# Antibody Fv edits against an ArsR-type helix-turn-helix protein

The target is an HTH arsR-type domain-containing protein from Pseudomonadota. Its binding site combines a helical surface with neighbouring strands and a loop.

Target sequence: MTFRKTISSDIAQCSTSSHGAATDVLALSQSDVAVLAETFRLLGDQSRLKILLHCMRGSVAVGDIADSLDLSQSLVSHHLRLLRGARLVRGERQSKHIFYGIADQHVSQVLQDMASHISEDRSDD

Starting Fv: VH: QVQLVQSGAEVKKPGSSVKVSCKASGYSFRISDIHWVRQAPGQGLEWMGIIEILIDSKYYNQRFKGRVTITADESTSTAYMELSSLRSEDTAVYYCAREPGLGSYSFYWGQGTLVTVSS VL: DIVMTQTPLSLSVTPGQPASISCRSSQSDVFEYGSNYIHWYLQKPGQSPQLLIYKTSNRASGVPDRFSGSGSGTDFTLKISRVEAEDVGVYYCMQGANAQYTFGQGTKLEIK

This is the structural model for those sequences.
């Protein structure tokens, strides 16, 4: 994986800005850093991470996530509540079911970049 | 270059099983998602299932009612689709199709494998 | 189950003229980033299918800008602003949501 950190691109642009926006990494408050650290800690559970990665494909109901990953529905629901609380997924009720998907494209891009990074072979082209 | 090379054509009797292979080359097999799609003679495309290799997740079209099994072998970069209890209606060209990134939808298709089911 | 209905099923077009293909989903499915996704594939005679449009409106690499996709909810459209001879083949829409992937029945495009 050619690791193209959004941070390095944002740093080049943010050197001309003082606003505390998501793209201005150097202006993160102490409390923002704590939230970010908690967010990454939540990704450290293998089952929870698999659920999050599964949701990258699109919105999925709890039962289908459980079936696809061979996990219990109660475990999947538990992890989804944690992921939703960290704003890593969004849920929408449609009829009698709640469907979960990745919260936004920033979350999706970070996960995709990291997945590519760990699968990359360092052999030359 | 990216390639998906499928096993050769097969002739099968009703009631038997077929296992089609799909060997990937040209980039990382592990993060690829592999779809299986079939096309009966003169008909449209019918999605059969998908395997998400990185997380070992499998989804199947309910129309096959447990007759399809999709697997992958990372050591040989090969995906497999097995269809059991074959019927004459299963005569089709079977394609594997690679989705290179997680949710990228940028598919690379194999050449297809003709499976003929006849007595 | 989700059914994808394409109209027309067959289309005969004079070269240089526009073409439009509709795809309707039987369900308005769940959101991702606030939209329902469909994808468009072209299967040229004797070839495997190839991606034209992904996530409703994004052209795949190498696809000419005369191809465009649009739509939302249950109704989606593929447009070709000027049909060329190499555009002949069968066009399929596909929807992938809730662990279900469904192709439309196809639209055969021919040159008059």
């Amino acid at each position: 994986m050619t690791f193209r950190k959004t941070i390095s691109s944002d740093i080049a642009q943010c050197s001309t800005s003082s606003h505390g926006a998501a793209t201005d990494v150097l202006a993160l408050s102490q409390s923002d850093v704590a939230v970010l650290a908690e967010t990454f800690r939540l990704l450290g559970d293998q089952s929870r991470l698999k659920i999050l990665l599964h949701c990258m494909r699109g919105s999925v109901a709890v039962g289908d996530i459980a079936d696809s990953l061979d996990l219990s529905q109660s475990l999947v629901s538990h992890h989804l509540r944690l992921l939703r609380g960290a704003r890593l997924v969004r849920g929408e009720r449609q009829s009698k079911h709640i469907f979960y998907g990745i919260a936004d494209q920033h979350v999706s891009q970070v996960l995709q970049d990291m997945a590519s990074h760990i699968s990359e072979d360092r052999s030359d082209d | 270059q990216v390639q998906l090379v499928q096993s050769g054509a097969e002739v099968k009797k009703p009631g038997s099983s077929v296992k089609v292979s799909c060997k990937a080359s040209g980039y990382s097999f592990r993060i690829s998602d592999i779809h299986w799609v079939r096309q009966a003679p003169g008909q449209g495309l019918e999605w059969m299932g998908i395997i998400e290799i990185l997380i070992d997740s499998k989804y199947y079209n309910q129309r096959f009612k447990g007759r399809v099994t999709i697997t992958a072998d990372e050591s040989t970069s090969t995906a497999y689709m097995e269809l059991s209890s074959l019927r004459s209606e299963d005569t089709a060209v079977y394609y594997c199709a690679r989705e290179p990134g997680l949710g990228s939808y940028s598919f690379y298709w194999g050449q297809g494998t003709l499976v003929t089911v006849s007595s | 189950d989700i059914v994808m209905t394409q109209t027309p099923l067959s289309l005969s077009v004079t070269p240089g003229q526009p073409a439009s293909i509709s795809c309707r989903s039987s369900q308005s499915d769940v959101f991702e980033y606030g939209s329902n996704y469909i994808h468009w594939y072209l299967q040229k005679p004797g070839q495997s299918p190839q991606l034209l449009i992904y996530k409703t409106s994004n052209r795949a690499s190498g696809v000419p800008d005369r191809f465009s996709g649009s739509g939302s909810g249950t109704d989606f459209t593929l447009k070709i602003s000027r049909v060329e001879a190499e555009d002949v083949g069968v066009y399929y829409c596909m929807q992938g949501a809730n662990a279900q992937y469904t192709f439309g029945q196809g639209t055969k495009l021919e040159i008059k």

All structures and binding effects described here are computed, and none has been measured. Numbering runs sequentially along each chain and follows no antibody scheme. Antibody residues are always marked heavy or light, and unmarked residues belong to the target.

In the starting design, target R57 forms salt bridges with heavy D33, heavy E52 and heavy E99. Heavy CDR2 lies against the helices, while the light chain reaches the strands.

## Light CDR3 and heavy CDR2

The first mutant combines light G96→S, at a position with no stable target contact, and light N98→R, where asparagine rests against F99. The pair is predicted to boost binding and is carried forward. Light R98 keeps F99, meets S59 and hydrogen-bonds to Q94, while light S96 grazes R57. Light A97 gains a backbone hydrogen bond with S59, although heavy E52 loses its salt bridge. Arginine's reach may help, but neither edit is tested alone.

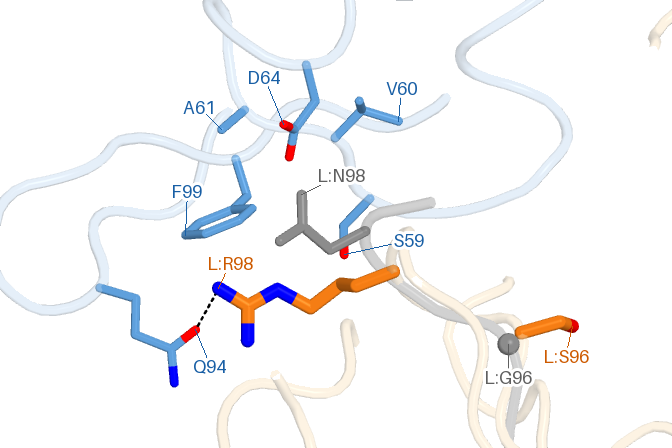
Light N98→R and light G96→S are shown near target S59, Q94 and F99, with old side chains gray, new ones orange and target residues blue. Each close-up shows one of several predicted models, with close polar atoms joined by dashes; only those that persist from model to model count as bonds in the text.

Heavy S57→A removes a hydroxyl that bonds to H54, and light A97→L enlarges a residue whose backbone pairs with S59. Together they are predicted to boost binding, and both join the best design so far. Heavy A57 nestles against S68 and L69, whereas light L97 only brushes S59. A small nonpolar group plausibly suits the surface beside L69, though the credit cannot be divided.

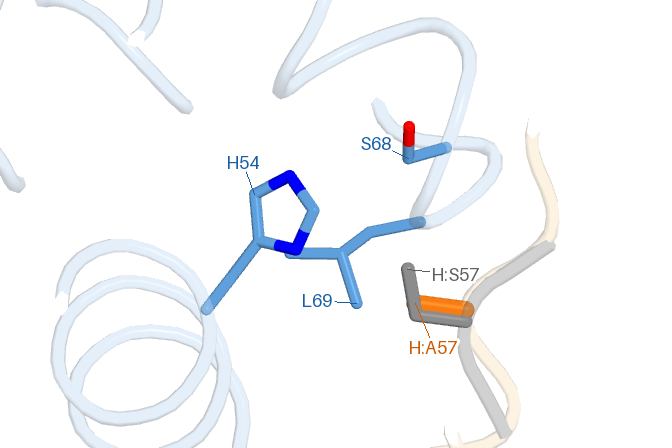
Heavy S57→A is shown with target H54, S68 and L69.

Heavy I55→E replaces an isoleucine lying among K50, L53, H54 and L69, and light S96→D replaces the serine at the edge of R57. This mutant is predicted to diminish binding sharply and is dropped. No reliable bound arrangement emerges, so its contacts are unknown. Burying a charge against leucines is one possible cost.

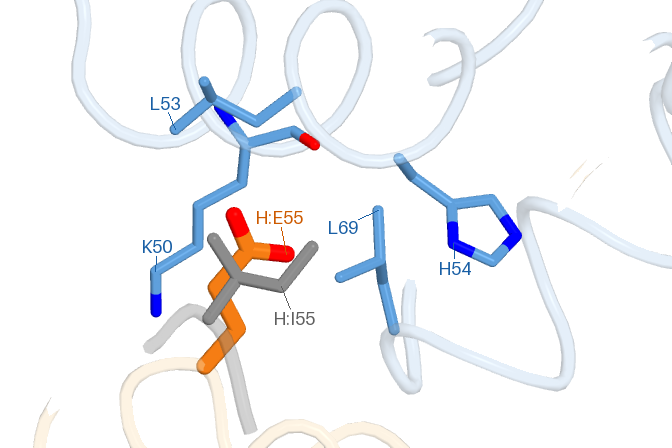
Heavy I55→E is overlaid on the earlier design's pose, beside target K50, L53, H54 and L69.

Heavy Y59→R changes a tyrosine that touches and hydrogen-bonds to D64. It comes with light R98→K, where arginine bonds to S59 and Q94 and leans on F99. The combination is predicted to diminish binding and is not kept. Heavy R59 makes a salt bridge with D64, and light K98 retains Q94 and F99 but loses the S59 bond. The new charge pair apparently fails to make up for what tyrosine or the branched arginine tip provides.

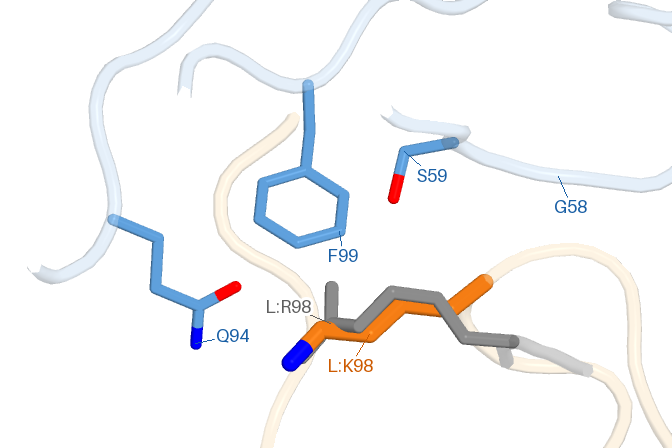
Light R98→K is shown with target G58, S59, Q94 and F99.

## The CDR1 loops and their neighbours

The next mutant joins heavy I31→F, at a contact with S119, to light R98→D, at the contact with S59, Q94 and F99. These edits are predicted to diminish binding greatly, and neither is retained. Heavy F31 spreads across I118, S119 and R122, but light D98 hardly reaches S59, and light F31 loses contact with R90 and Y100. A short acid probably cannot support the strand contacts as arginine does, although the heavy edit may also contribute.

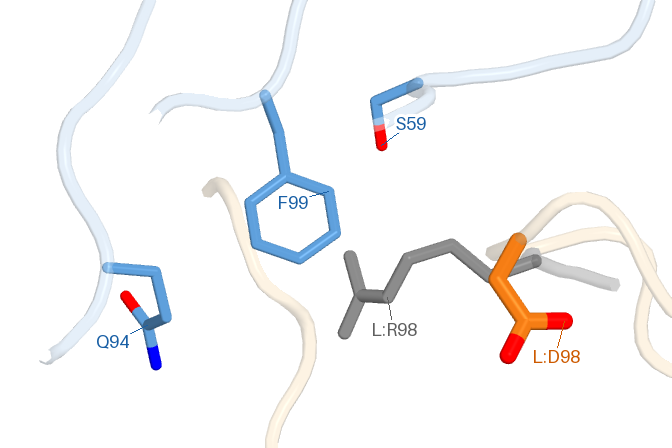
Light R98→D is shown with target S59, Q94 and F99.

Light Y33→D is made alone. The tyrosine lies against I102, D104 and Q105 at the start, but only skims I102 in the best design so far. The edit is predicted to boost binding and is adopted. Light D33 has no lasting target contact, while nearby light F31 gains one with G91. Removing an underused ring may let the loop settle against the strands, but direct contacts do not explain why aspartate suits the position.

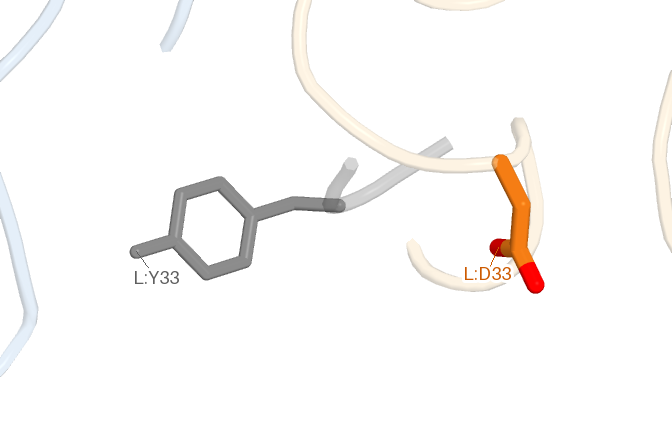
Light Y33→D is shown with the old binder overlaid on the new pose and no target residue near enough to draw.

Heavy D33→S removes a salt bridge to R57, and heavy K58→R alters a residue that bonds to S68 backbone to backbone. Predicted to diminish binding strongly, this mutant is set aside. Heavy R58 preserves the backbone link, heavy S33 hydrogen-bonds to R57, and heavy E52 regains its salt bridge. However, heavy E52 loses its bond to H54, and heavy Y105 its bonds to R57. Losing the acid seems to reorganize the network around the target arginine, though its effect is not isolated.

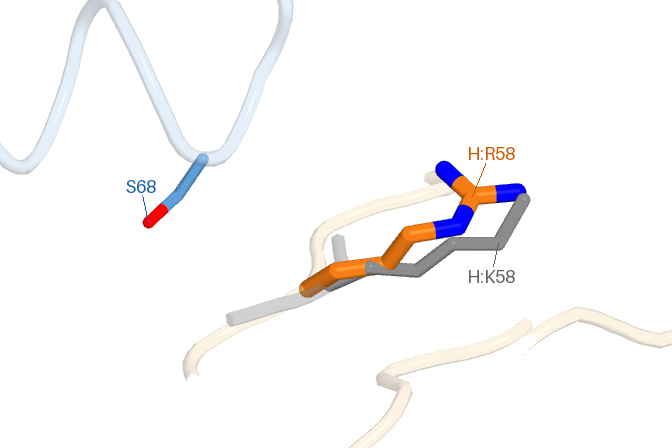
Heavy K58→R is shown with target S68.

## Around target R57 and the strands

Heavy H35→Y and heavy G103→D enlarge residues in marginal contact with R57, the glycine also grazing M56. The two are predicted to diminish binding substantially and are discarded. The antibody shifts, leaving heavy Y35 without a stable partner and heavy D103 just reaching S116, while heavy Y105 lets go of R57. There may be little room for extra bulk or charge here.

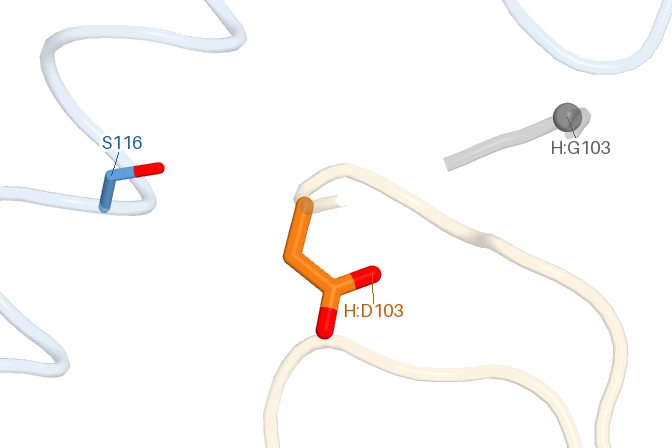
Heavy G103→D is shown near target S116, with the old binder overlaid on the new pose.

Heavy A57→Q lengthens the side chain facing S68 and L69. Its companion, light F31→N, removes a ring that contacts S59, R90, G91, E92, Y100 and G101. The mutant is predicted to diminish binding severely, so the best design so far stands. Its placement on the target is uncertain. Both edits put polar amides where nonpolar groups fit closely, and either could be responsible.

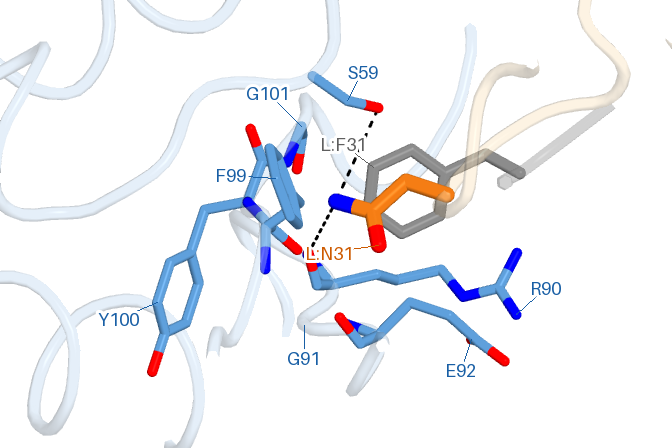
Light F31→N is shown with target S59, R90 to E92, and F99 to G101.

Light F31→Y adds a hydroxyl to that same ring, while light R98→W replaces the arginine bonded to S59 and resting on F99. This pairing is predicted to diminish binding by a wide margin and is left behind. It yields no dependable pose from which to read contacts. Crowding by the hydroxyl or the rigid indole is a plausible cause.

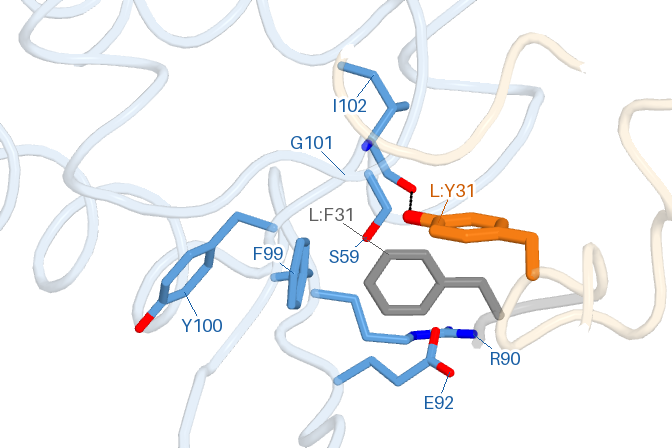
Light F31→Y is shown with target S59, R90, E92 and F99 to I102.

## The helical face and the light-chain contacts

Heavy L54→I moves a side-chain branch at a position in faint contact with L53 and A115. The edit is predicted to diminish binding, and leucine stays. Heavy I54 makes no persistent contact. Branching nearer the backbone may alter the loop, but such sparse contacts explain little.

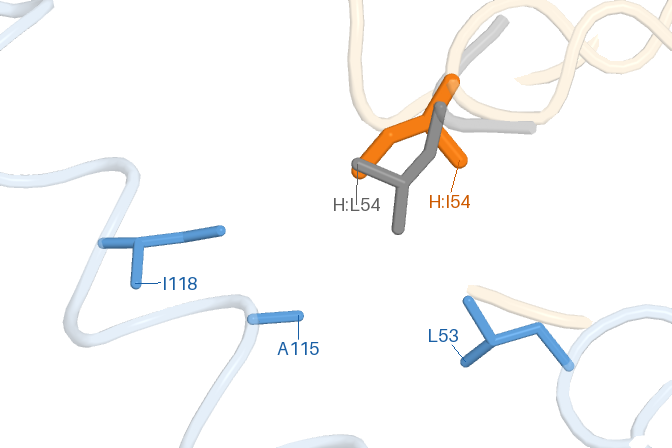
Heavy L54→I is shown with target L53, A115 and I118.

Light Y101→E puts an acid in place of a tyrosine that hydrogen-bonds to R57. On its own, it is predicted to diminish binding markedly and is rejected. The pose moves, light E101 bonds to S74, and heavy I50 and heavy Y105 lose contacts with R57. The ring's reach and shape appear to matter more here than added negative charge.

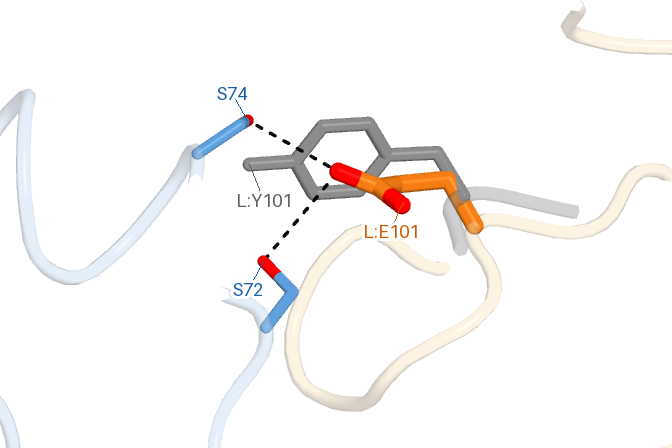
Light Y101→E is shown near target S72 and S74, with the old binder overlaid on the new pose.

Heavy Y59→F deletes the hydroxyl bonded to D64, and light S28→T adds a methyl group at a glancing contact with Q94. The edits are predicted to diminish binding and are not carried forward. Heavy F59 lies against H54 and D64 without the hydrogen bond, light T28 remains peripheral, and heavy Y105 disengages from R57. The hydroxyl may help position the heavy chain, although the light edit cannot be excluded.

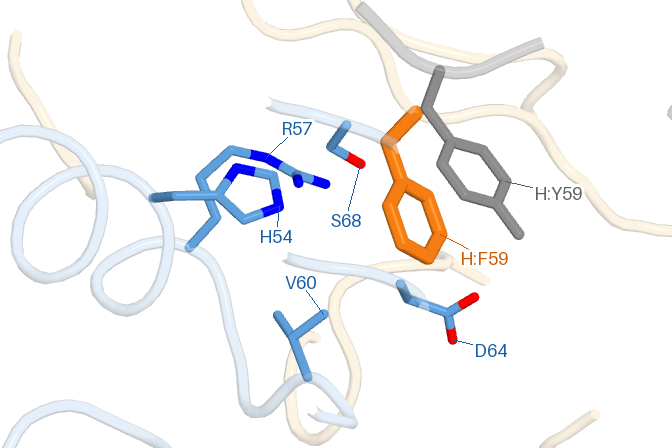
Heavy Y59→F is shown with target H54, R57, V60, D64 and S68.

Heavy I55→P alters the contact with K50, L53, H54 and L69, while light F31→L replaces the ring spanning S59 and the strands. This mutant is predicted to diminish binding steeply and is not adopted. No trustworthy pose results. Proline may distort heavy CDR2, and leucine may lack the flat surface that fits the strands.

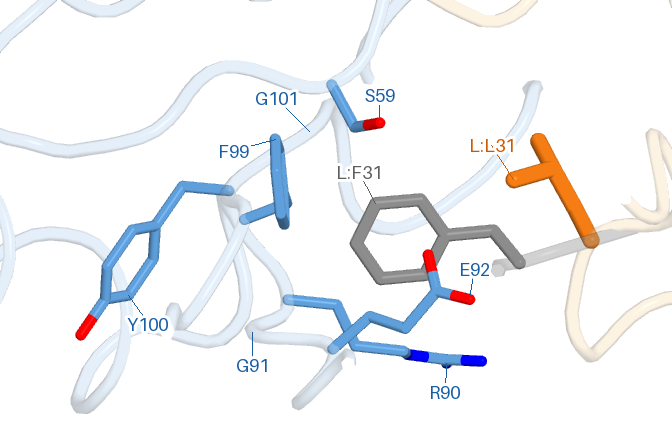
Light F31→L is shown with target S59, R90 to E92, and F99 to G101.

## The whole interface

The best design overall carries heavy S57→A, light Y33→D, light G96→S, light A97→L and light N98→R. Together these are predicted to boost binding greatly over the start, with a confidently modelled interface.

Final Fv: VH: QVQLVQSGAEVKKPGSSVKVSCKASGYSFRISDIHWVRQAPGQGLEWMGIIEILIDAKYYNQRFKGRVTITADESTSTAYMELSSLRSEDTAVYYCAREPGLGSYSFYWGQGTLVTVSS VL: DIVMTQTPLSLSVTPGQPASISCRSSQSDVFEDGSNYIHWYLQKPGQSPQLLIYKTSNRASGVPDRFSGSGSGTDFTLKISRVEAEDVGVYYCMQSLRAQYTFGQGTKLEIK

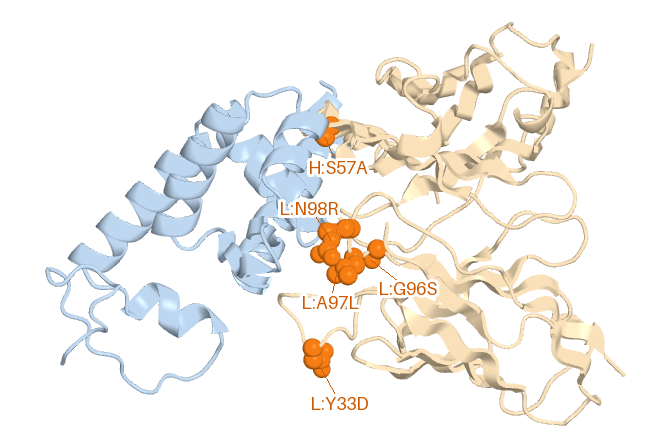
The whole final complex is shown with the target pale blue, the binder pale orange and side chains that differ from the start as orange spheres.

The predictions favor a binder that surrounds target R57 with acids at heavy 33 and heavy 99 and tyrosines at heavy 105 and light 101. On the helices, they favor nonpolar heavy I55 and heavy L102, small heavy A57, and hydrogen bonds from heavy E52 to H54 and heavy Y59 to D64. Across the strands, they favor the flat ring of light F31, supported by light V30 and the long, hydrogen-bonding light R98. At the margins, light D33 is preferred to tyrosine and heavy L54 to isoleucine.

The predictions argue against an acid at light 101. Less certainly, because the evidence comes from paired edits, they also disfavor neutralizing heavy D33, crowding target R57, placing charge or proline at heavy 55, and replacing light F31 or light R98 even with similar side chains.